# Side-chain swaps in a nanobody against Immunity protein 8

A binder to this site on Immunity protein 8 from Prosthecobacter dejongeii faces mixed chemistry: exposed nonpolar side chains, charged groups beside them, and a strand whose backbone offers hydrogen bonds. All structures and binding outcomes described here were computed, and none was measured.

Target sequence: MMRAELKRLHYPDMDIESFWPDDPECFHFLMQAMIGPEGTDTEESFDFEVSTPKWLLQHRASQCAVFGHHMILAFDYDLKAIEARVRSLCSRTTGETWEQIASKLSQFGRWEFEDYRP

Starting nanobody (VHH): QVQLQESGGGLEQAGDSLRLSCAASGLTLGFYIDGWFRQAPGKEREFVAYILSDGGYTYYTNSVKGRFTISRDNAKNTVYLQMNSLKPEDTAVYYCARVEIYEEGGYTVLDGYWGQGTQVTVSS

A model of the two together, with the target as the first chain:
């Protein structure tokens, strides 16, 4: 039985070492979770949009039927807590093959090899 | 489709109270966030407060904490803003807003809505 493991996080739109939101209750960013089988060096990306409720009201209340990525609704700017939640998701995700694991994870984050098929 | 209609605005004296209502009509499909914003003349619209659809979390901008309370009545599909200890600085047009979040065809869909606004004027 194979298990998912969070290898690292990327934040392509910001430098997490120097970024602080002006308002810790109002932010939005893309987070790429690099996830692969436990005990391997391989990884694939699963993308999350991290948004606060205040940000969504300010920036999406004028939007009609916008498609989005899979979302994490955050209530505080706490990157360690968000990382811990993703790490917990990975540790709970098992399967016989990587494709089974990736399919389960794609319900939460957008898998880089995800094909849109009904 | 959701429509939002504010009511309850008016002219008040500093120190008085006023309750705004935001009635939502239409079918709700998913999770949603309701909020109040305000816009004083010559200023940008600013956030006041929000409440989640399950009632589990509320949040207020610092200038209204302890004075304003956001609440909801799900049976009436109505959100309220109770404004106590009013100050002249609270004078603005107050708008309600909603963002609904739901899943359709394997995608997350967001729908947003604004009300038309209700004027609140607080004299000293």
């Amino acid at each position: 039985m194979m298990r998912a493991e969070l290898k690292r996080l990327h934040y392509p739109d910001m430098d997490i070492e120097s970024f602080w939101p002006d308002d810790p209750e109002c932010f939005h960013f893309l987070m790429q979770a690099m996830i692969g089988p436990e005990g391997t060096d391989t990884e694939e990306s699963f993308d999350f949009e991290v948004s606060t409720p205040k940000w969504l009201l300010q920036h999406r209340a004028s939007q009609c039927a916008v498609f989005g990525h899979h979302m994490i609704l955050a209530f505080d700017y706490d990157l360690k807590a968000i990382e811990a939640r993703v790490r917990s998701l990975c540790s709970r995700t098992t399967g016989e093959t990587w494709e089974q694991i990736a399919s389960k994870l794609s319900q939460f984050g957008r898998w880089e090899f995800e094909d849109y098929r009904p | 489709q959701v429509q939002l209609q504010e009511s309850g605005g008016g002219l008040e004296q500093a120190g008085d109270s006023l309750r705004l209502s935001c009635a939502a009509s239409g079918l709700t499909l998913g999770f949603y966030i309701d909020g109040w914003f305000r816009q004083a003349p010559g200023k940008e619209r600013e956030f006041v407060a929000y409440i989640l659809s399950d009632g589990g979390y509320t949040y207020y901008t610092n200038s209204v904490k302890g004075r304003f309370t956001i609440s909801r009545d799900n049976a009436k599909n109505t959100v309220y803003l109770q404004m106590n200890s009013l100050k002249p600085e609270d004078t603005a047009v107050y708008y309600c807003a909603r963002v609904e979040i739901y899943e359709e065809g394997g995608y997350t869909v967001l729908d947003g809505y604004w009300g038309q606004g209700t004027q609140v004027t607080v004299s000293s």

Residues are numbered sequentially along each chain, without an antibody numbering scheme. Every swap was made in the nanobody, on the best design so far, called the incumbent.

## Round 1: F31→M and G112→S

F31 in CDR1 lay against target L73, and G112 in CDR3 made a backbone hydrogen bond with target Q63. The variant was predicted to bind worse and was dropped.

M31 still touched L73, and S112 bonded to the backbone of target R60 and Q63. However, the neighboring L110, D111 and Y113 lost hydrogen bonds to the target backbone at A65 and A61, suggesting that a side chain at position 112 disturbed the pairing.

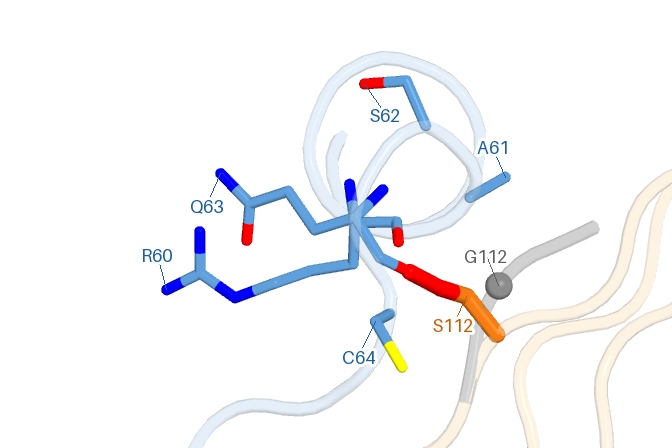
G112→S is shown beside target R60 to C64, with the old residue gray, the new one orange and target residues blue. In every panel, a dashed line is a polar contact in that particular model; only those that persist from model to model count as bonds in the text.

## Round 2: Y50→N and V99→I

Y50 in CDR2 covered target P53, K54 and L57, while V99 in CDR3 sat among target L56, L57, R60 and A61. Predicted binding was reduced, and the incumbent stayed.

The variant could not be placed reliably. Asparagine may have covered too little of the helix, or isoleucine may have crowded it.

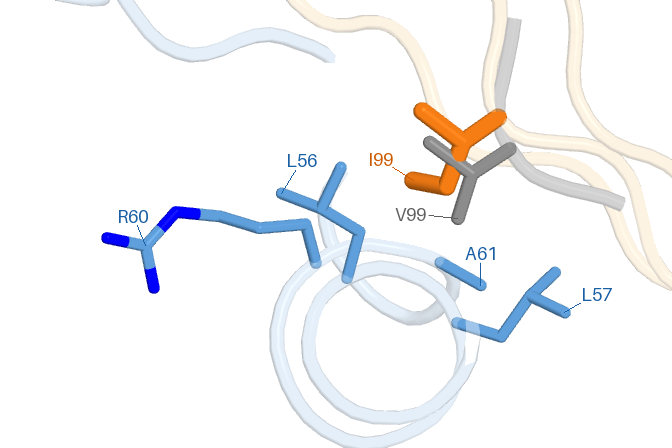
V99→I is shown among target L56, L57, R60 and A61.

## Round 3: E104→R and Y107→R

In CDR3, E104 had no persistent partner and Y107 rested on target F67. The swaps were expected to enhance affinity, and both were carried forward.

R107 still lay against F67, and R104 remained unengaged, so the contacts did not explain the gain. A more positive loop may have suited this acidic target.

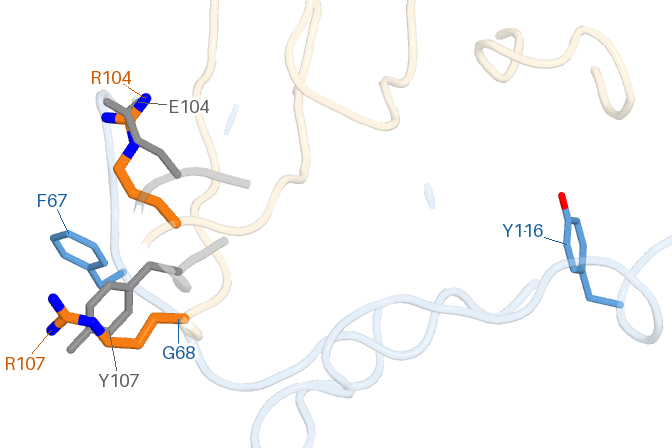
Y107→R and E104→R are shown with target F67, G68 and Y116.

## Round 4: I33→F and L52→F

I33 in CDR1 contacted target P53, L56 and L57, and L52 in CDR2 touched target P53 and F75. The pair was predicted to destabilize the complex and was not kept.

Both rings retained those partners, F52 also reached target L73, and nanobody Y59 gained a hydrogen bond to target E25. Nanobody F31 lost L73, however, so the added bulk may have displaced existing packing.

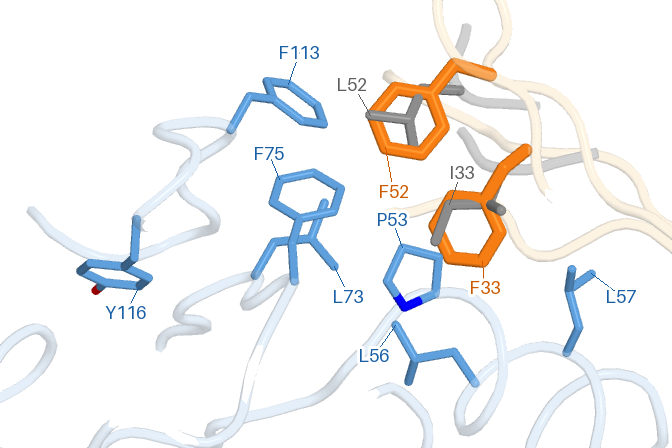
I33→F and L52→F are shown with target P53, L56, L57, L73 and F75.

## Round 5: G35→E and D54→N

G35 in CDR1 grazed target L57, and D54 in CDR2 formed a salt bridge with target R117. Predicted binding was greatly reduced, leaving the incumbent in place.

No dependable arrangement emerged. Glutamate plausibly forced bulk and charge against a leucine, while neutral asparagine could not preserve the salt bridge.

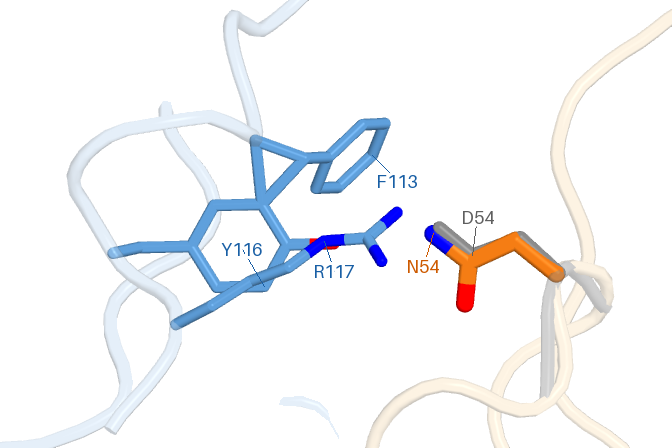
D54→N is overlaid on the earlier design's pose, with target F113, Y116 and R117.

## Round 6: L52→D and R107→Y

L52 lay against target P53 and F75, and R107 against target F67. This variant was predicted to bind far worse and was discarded.

The restored Y107 touched F67 and hydrogen-bonded to target R110. D52 held no lasting contact, and nanobody I33 lost target L56. A carboxylate probably suited the nonpolar patch poorly, although removing the arginine may also have contributed.

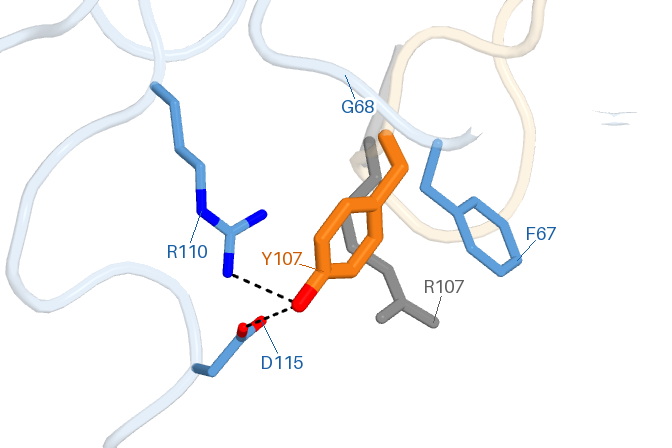
R107→Y is shown with target F67, G68, R110 and D115.

## Round 7: L52→F and D111→K

L52 touched target P53 and F75, while D111 in CDR3 lay against target A65 and hydrogen-bonded to its backbone. The swaps were expected to reduce affinity sharply, and neither was retained.

F52 kept the leucine's partners, and K111 touched A65 without the bond. Nanobody Y59 and L110 gained contacts, but I33 and V99 lost target L56, and V109 lost target A65. The fit appeared to loosen along both helix and strand.

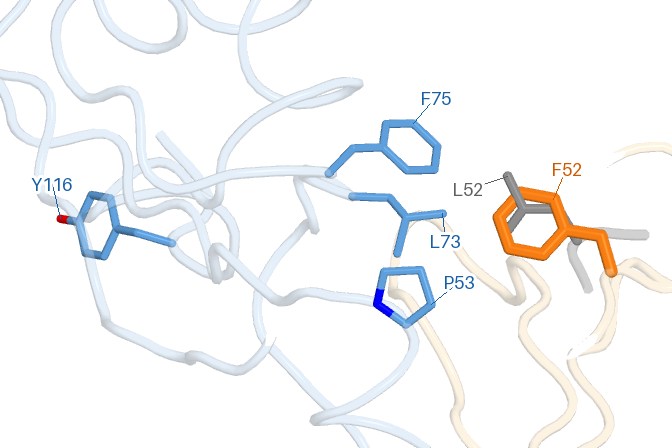
L52→F is shown with target P53, L73, F75 and Y116.

## Round 8: L52→F and R107→S

The leucine adjoining target P53 and F75 was replaced along with the arginine on target F67. Predicted binding was reduced, so the incumbent stood.

F52 held its contacts, but the short S107 only brushed F67. Nanobody I33 and V99 lost target L56, and L110 lost target R60. The bond from nanobody Y59 to target E25 appeared in every F52 variant, yet evidently never offset the losses.

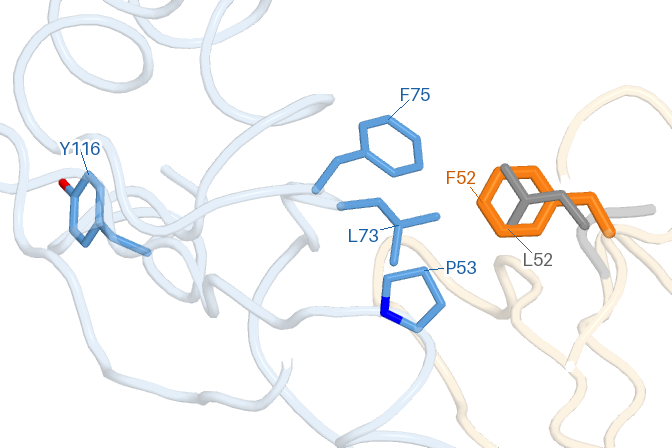
L52→F is shown beside target P53, L73, F75 and Y116.

## Round 9: Y50→R and R98→K

Y50 spanned target P53, K54 and L57, whereas R98 in CDR3 only skimmed target L57 and A61. The pair was predicted to destabilize the complex severely and was rejected.

The variant's placement was uncertain. Exchanging an aromatic ring for a positive charge beside target K54 was a plausible cause, though not an isolated one.

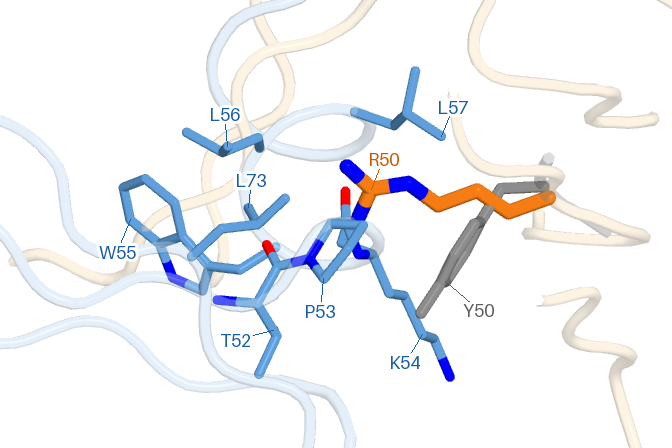
Y50→R is overlaid on the earlier design's pose, with target T52 to L57 and L73.

## Round 10: R98→Y and Y113→F

R98 lightly touched target L57 and A61, and Y113 in CDR3 shared a backbone hydrogen bond with A61. The variant was predicted to bind much worse and was set aside.

Both replacements preserved those contacts, and nanobody R107 gained a salt bridge with target E114. Meanwhile, nanobody L110 lost target R60, and framework W114 lost its hydrogen bond to target S62. These indirect changes only partly explained so large a decline.

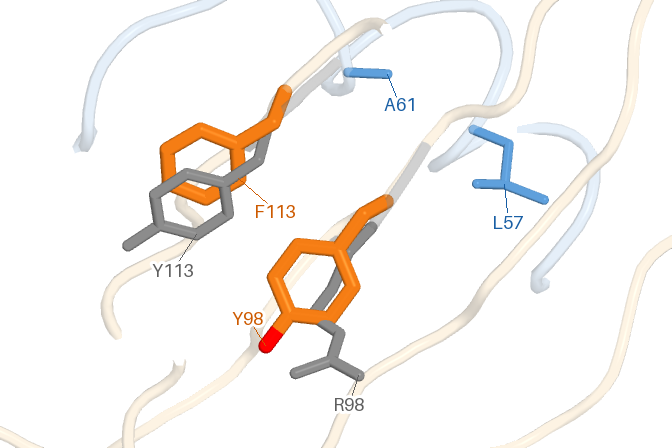
Y113→F and R98→Y are shown with target L57 and A61.

## Round 11: G35→M and D54→W

G35 sat just within reach of target L57, and D54 paired with target R117. Predicted binding was strongly reduced, and the incumbent remained.

No trustworthy binding geometry was found. As in round 5, the variant had filled the space at position 35 and removed the charge at 54, so either could have been responsible.

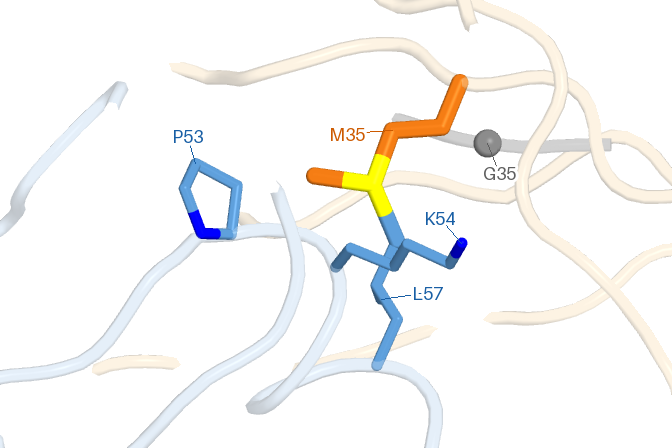
G35→M is shown with target P53, K54 and L57.

## Round 12: Y50→E and Y57→E

In CDR2, Y50 covered target P53, K54 and L57, and Y57 rested on target F75 and P118. The swaps were expected to reduce affinity substantially and were dropped.

The new contacts could not be assigned with confidence. Glutamates probably replaced the broad ring surfaces poorly, and E57 may also have been repelled by target E25.

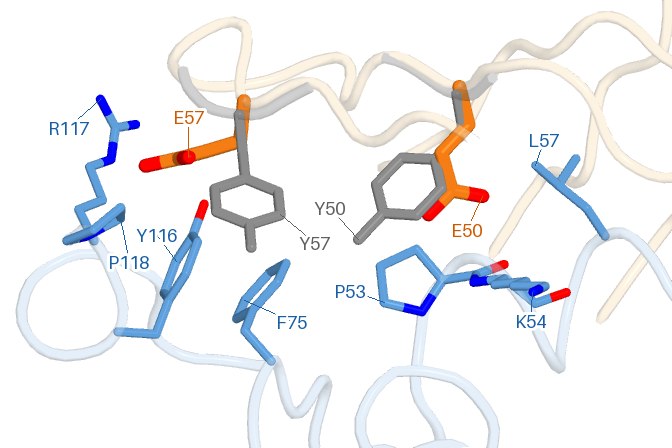
Y50→E and Y57→E are overlaid on the earlier design's pose, with target P53, K54, L57, F75 and P118.

## Round 13: Y57→R and E103→S

Y57 contacted target F75 and P118, while E103 in CDR3 grazed target H70, Q107 and G109. Predicted binding was improved, and this variant became the incumbent.

R57 stayed against F75 and formed a salt bridge with target E25, and S103 settled against G109. Arginine's hydrocarbon stem and charged tip seemed to suit a ring and an acid together. The smaller, neutral serine may also have helped, so neither swap could take sole credit.

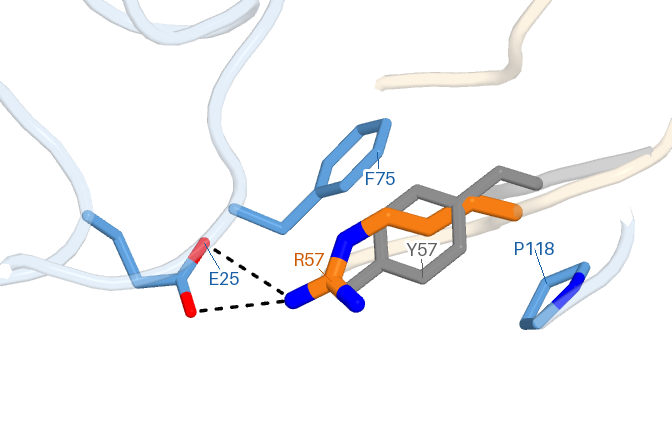
Y57→R is shown with target E25, F75 and P118.

## Round 14: D34→Y and R57→N

D34 in CDR1 made glancing contact with target L57, and R57 engaged target E25 and F75. The pair was predicted to destabilize the complex greatly and was not adopted.

How the variant docked remained unclear. Asparagine lacked the charge for the salt bridge, and tyrosine may have been too large for position 34.

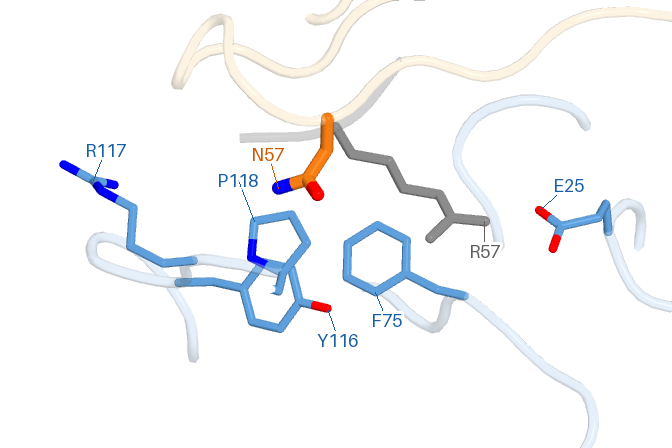
R57→N is overlaid on the earlier design's pose, with target E25, F75 and Y116 to P118.

## Round 15: L52→N and D111→E

L52 met target P53 and F75, while D111 by then only brushed target Q63 and C64. The variant was predicted to bind far worse, and the incumbent was kept.

E111 touched target A65, but N52 found no stable partner. Despite added packing by nanobody T108 and L110, the latter lost its backbone bond to A65, and I33 and V99 lost target L56. Nanobody R107 also approached the like-charged target R110. As in round 6, a polar residue at 52 seemed ill matched to its nonpolar surroundings.

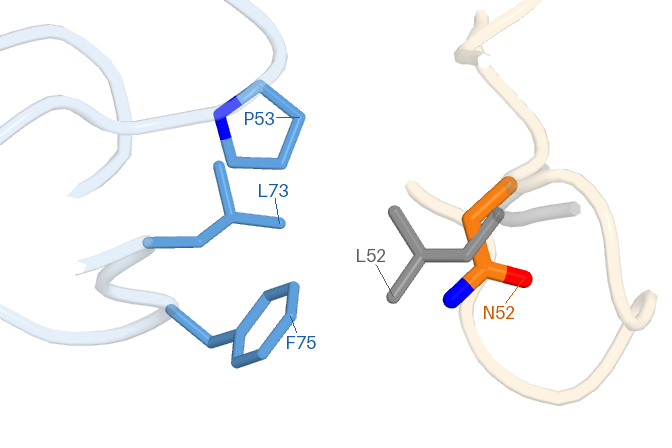
L52→N is shown with target P53, L73 and F75.

## Final design and target preferences

The best design came from round 13 and carried Y57→R, E103→S, E104→R and Y107→R. It was predicted to bind far better than the start, with moderate confidence in the modelled interface.

Final nanobody: QVQLQESGGGLEQAGDSLRLSCAASGLTLGFYIDGWFRQAPGKEREFVAYILSDGGRTYYTNSVKGRFTISRDNAKNTVYLQMNSLKPEDTAVYYCARVEIYSRGGRTVLDGYWGQGTQVTVSS

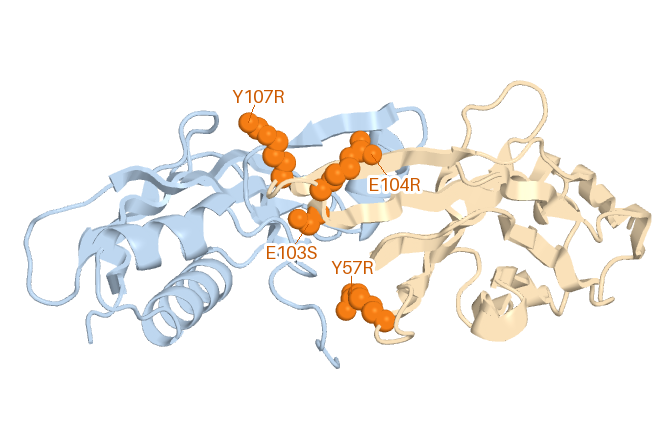
The final complex is shown with the target pale blue, the nanobody pale orange and side chains that differ from the start as orange spheres.

The predictions favored nonpolar cover over the target helix around P53 and L57, supplied by nanobody I33, Y50, L52 and V99 and framework F37 and F47. Nanobody F31 extended this cover to target L73 and W111. Along the target strand, nanobody T108, L110, G112 and Y113 paired backbone to backbone with F67, A65, Q63 and A61, respectively, and W114 bonded to target S62. Around this core, the preferred nanobody had arginine at 57, facing target E25 and F75, a small neutral residue at 103, and arginines at 104 and 107.

Because swaps came in pairs, the cautions remain inferences. The predictions favored keeping an aromatic ring at nanobody position 50, leucine over larger or polar residues at 52, glycine at 35 and 112, aspartate at 34, 54 and 111, and arginine at 98. Positive charge was not favored everywhere, as variants adding it at 50 or 111 showed. The changes to avoid were those that uncovered target L56 or broke the backbone pairing, even when they added contacts elsewhere.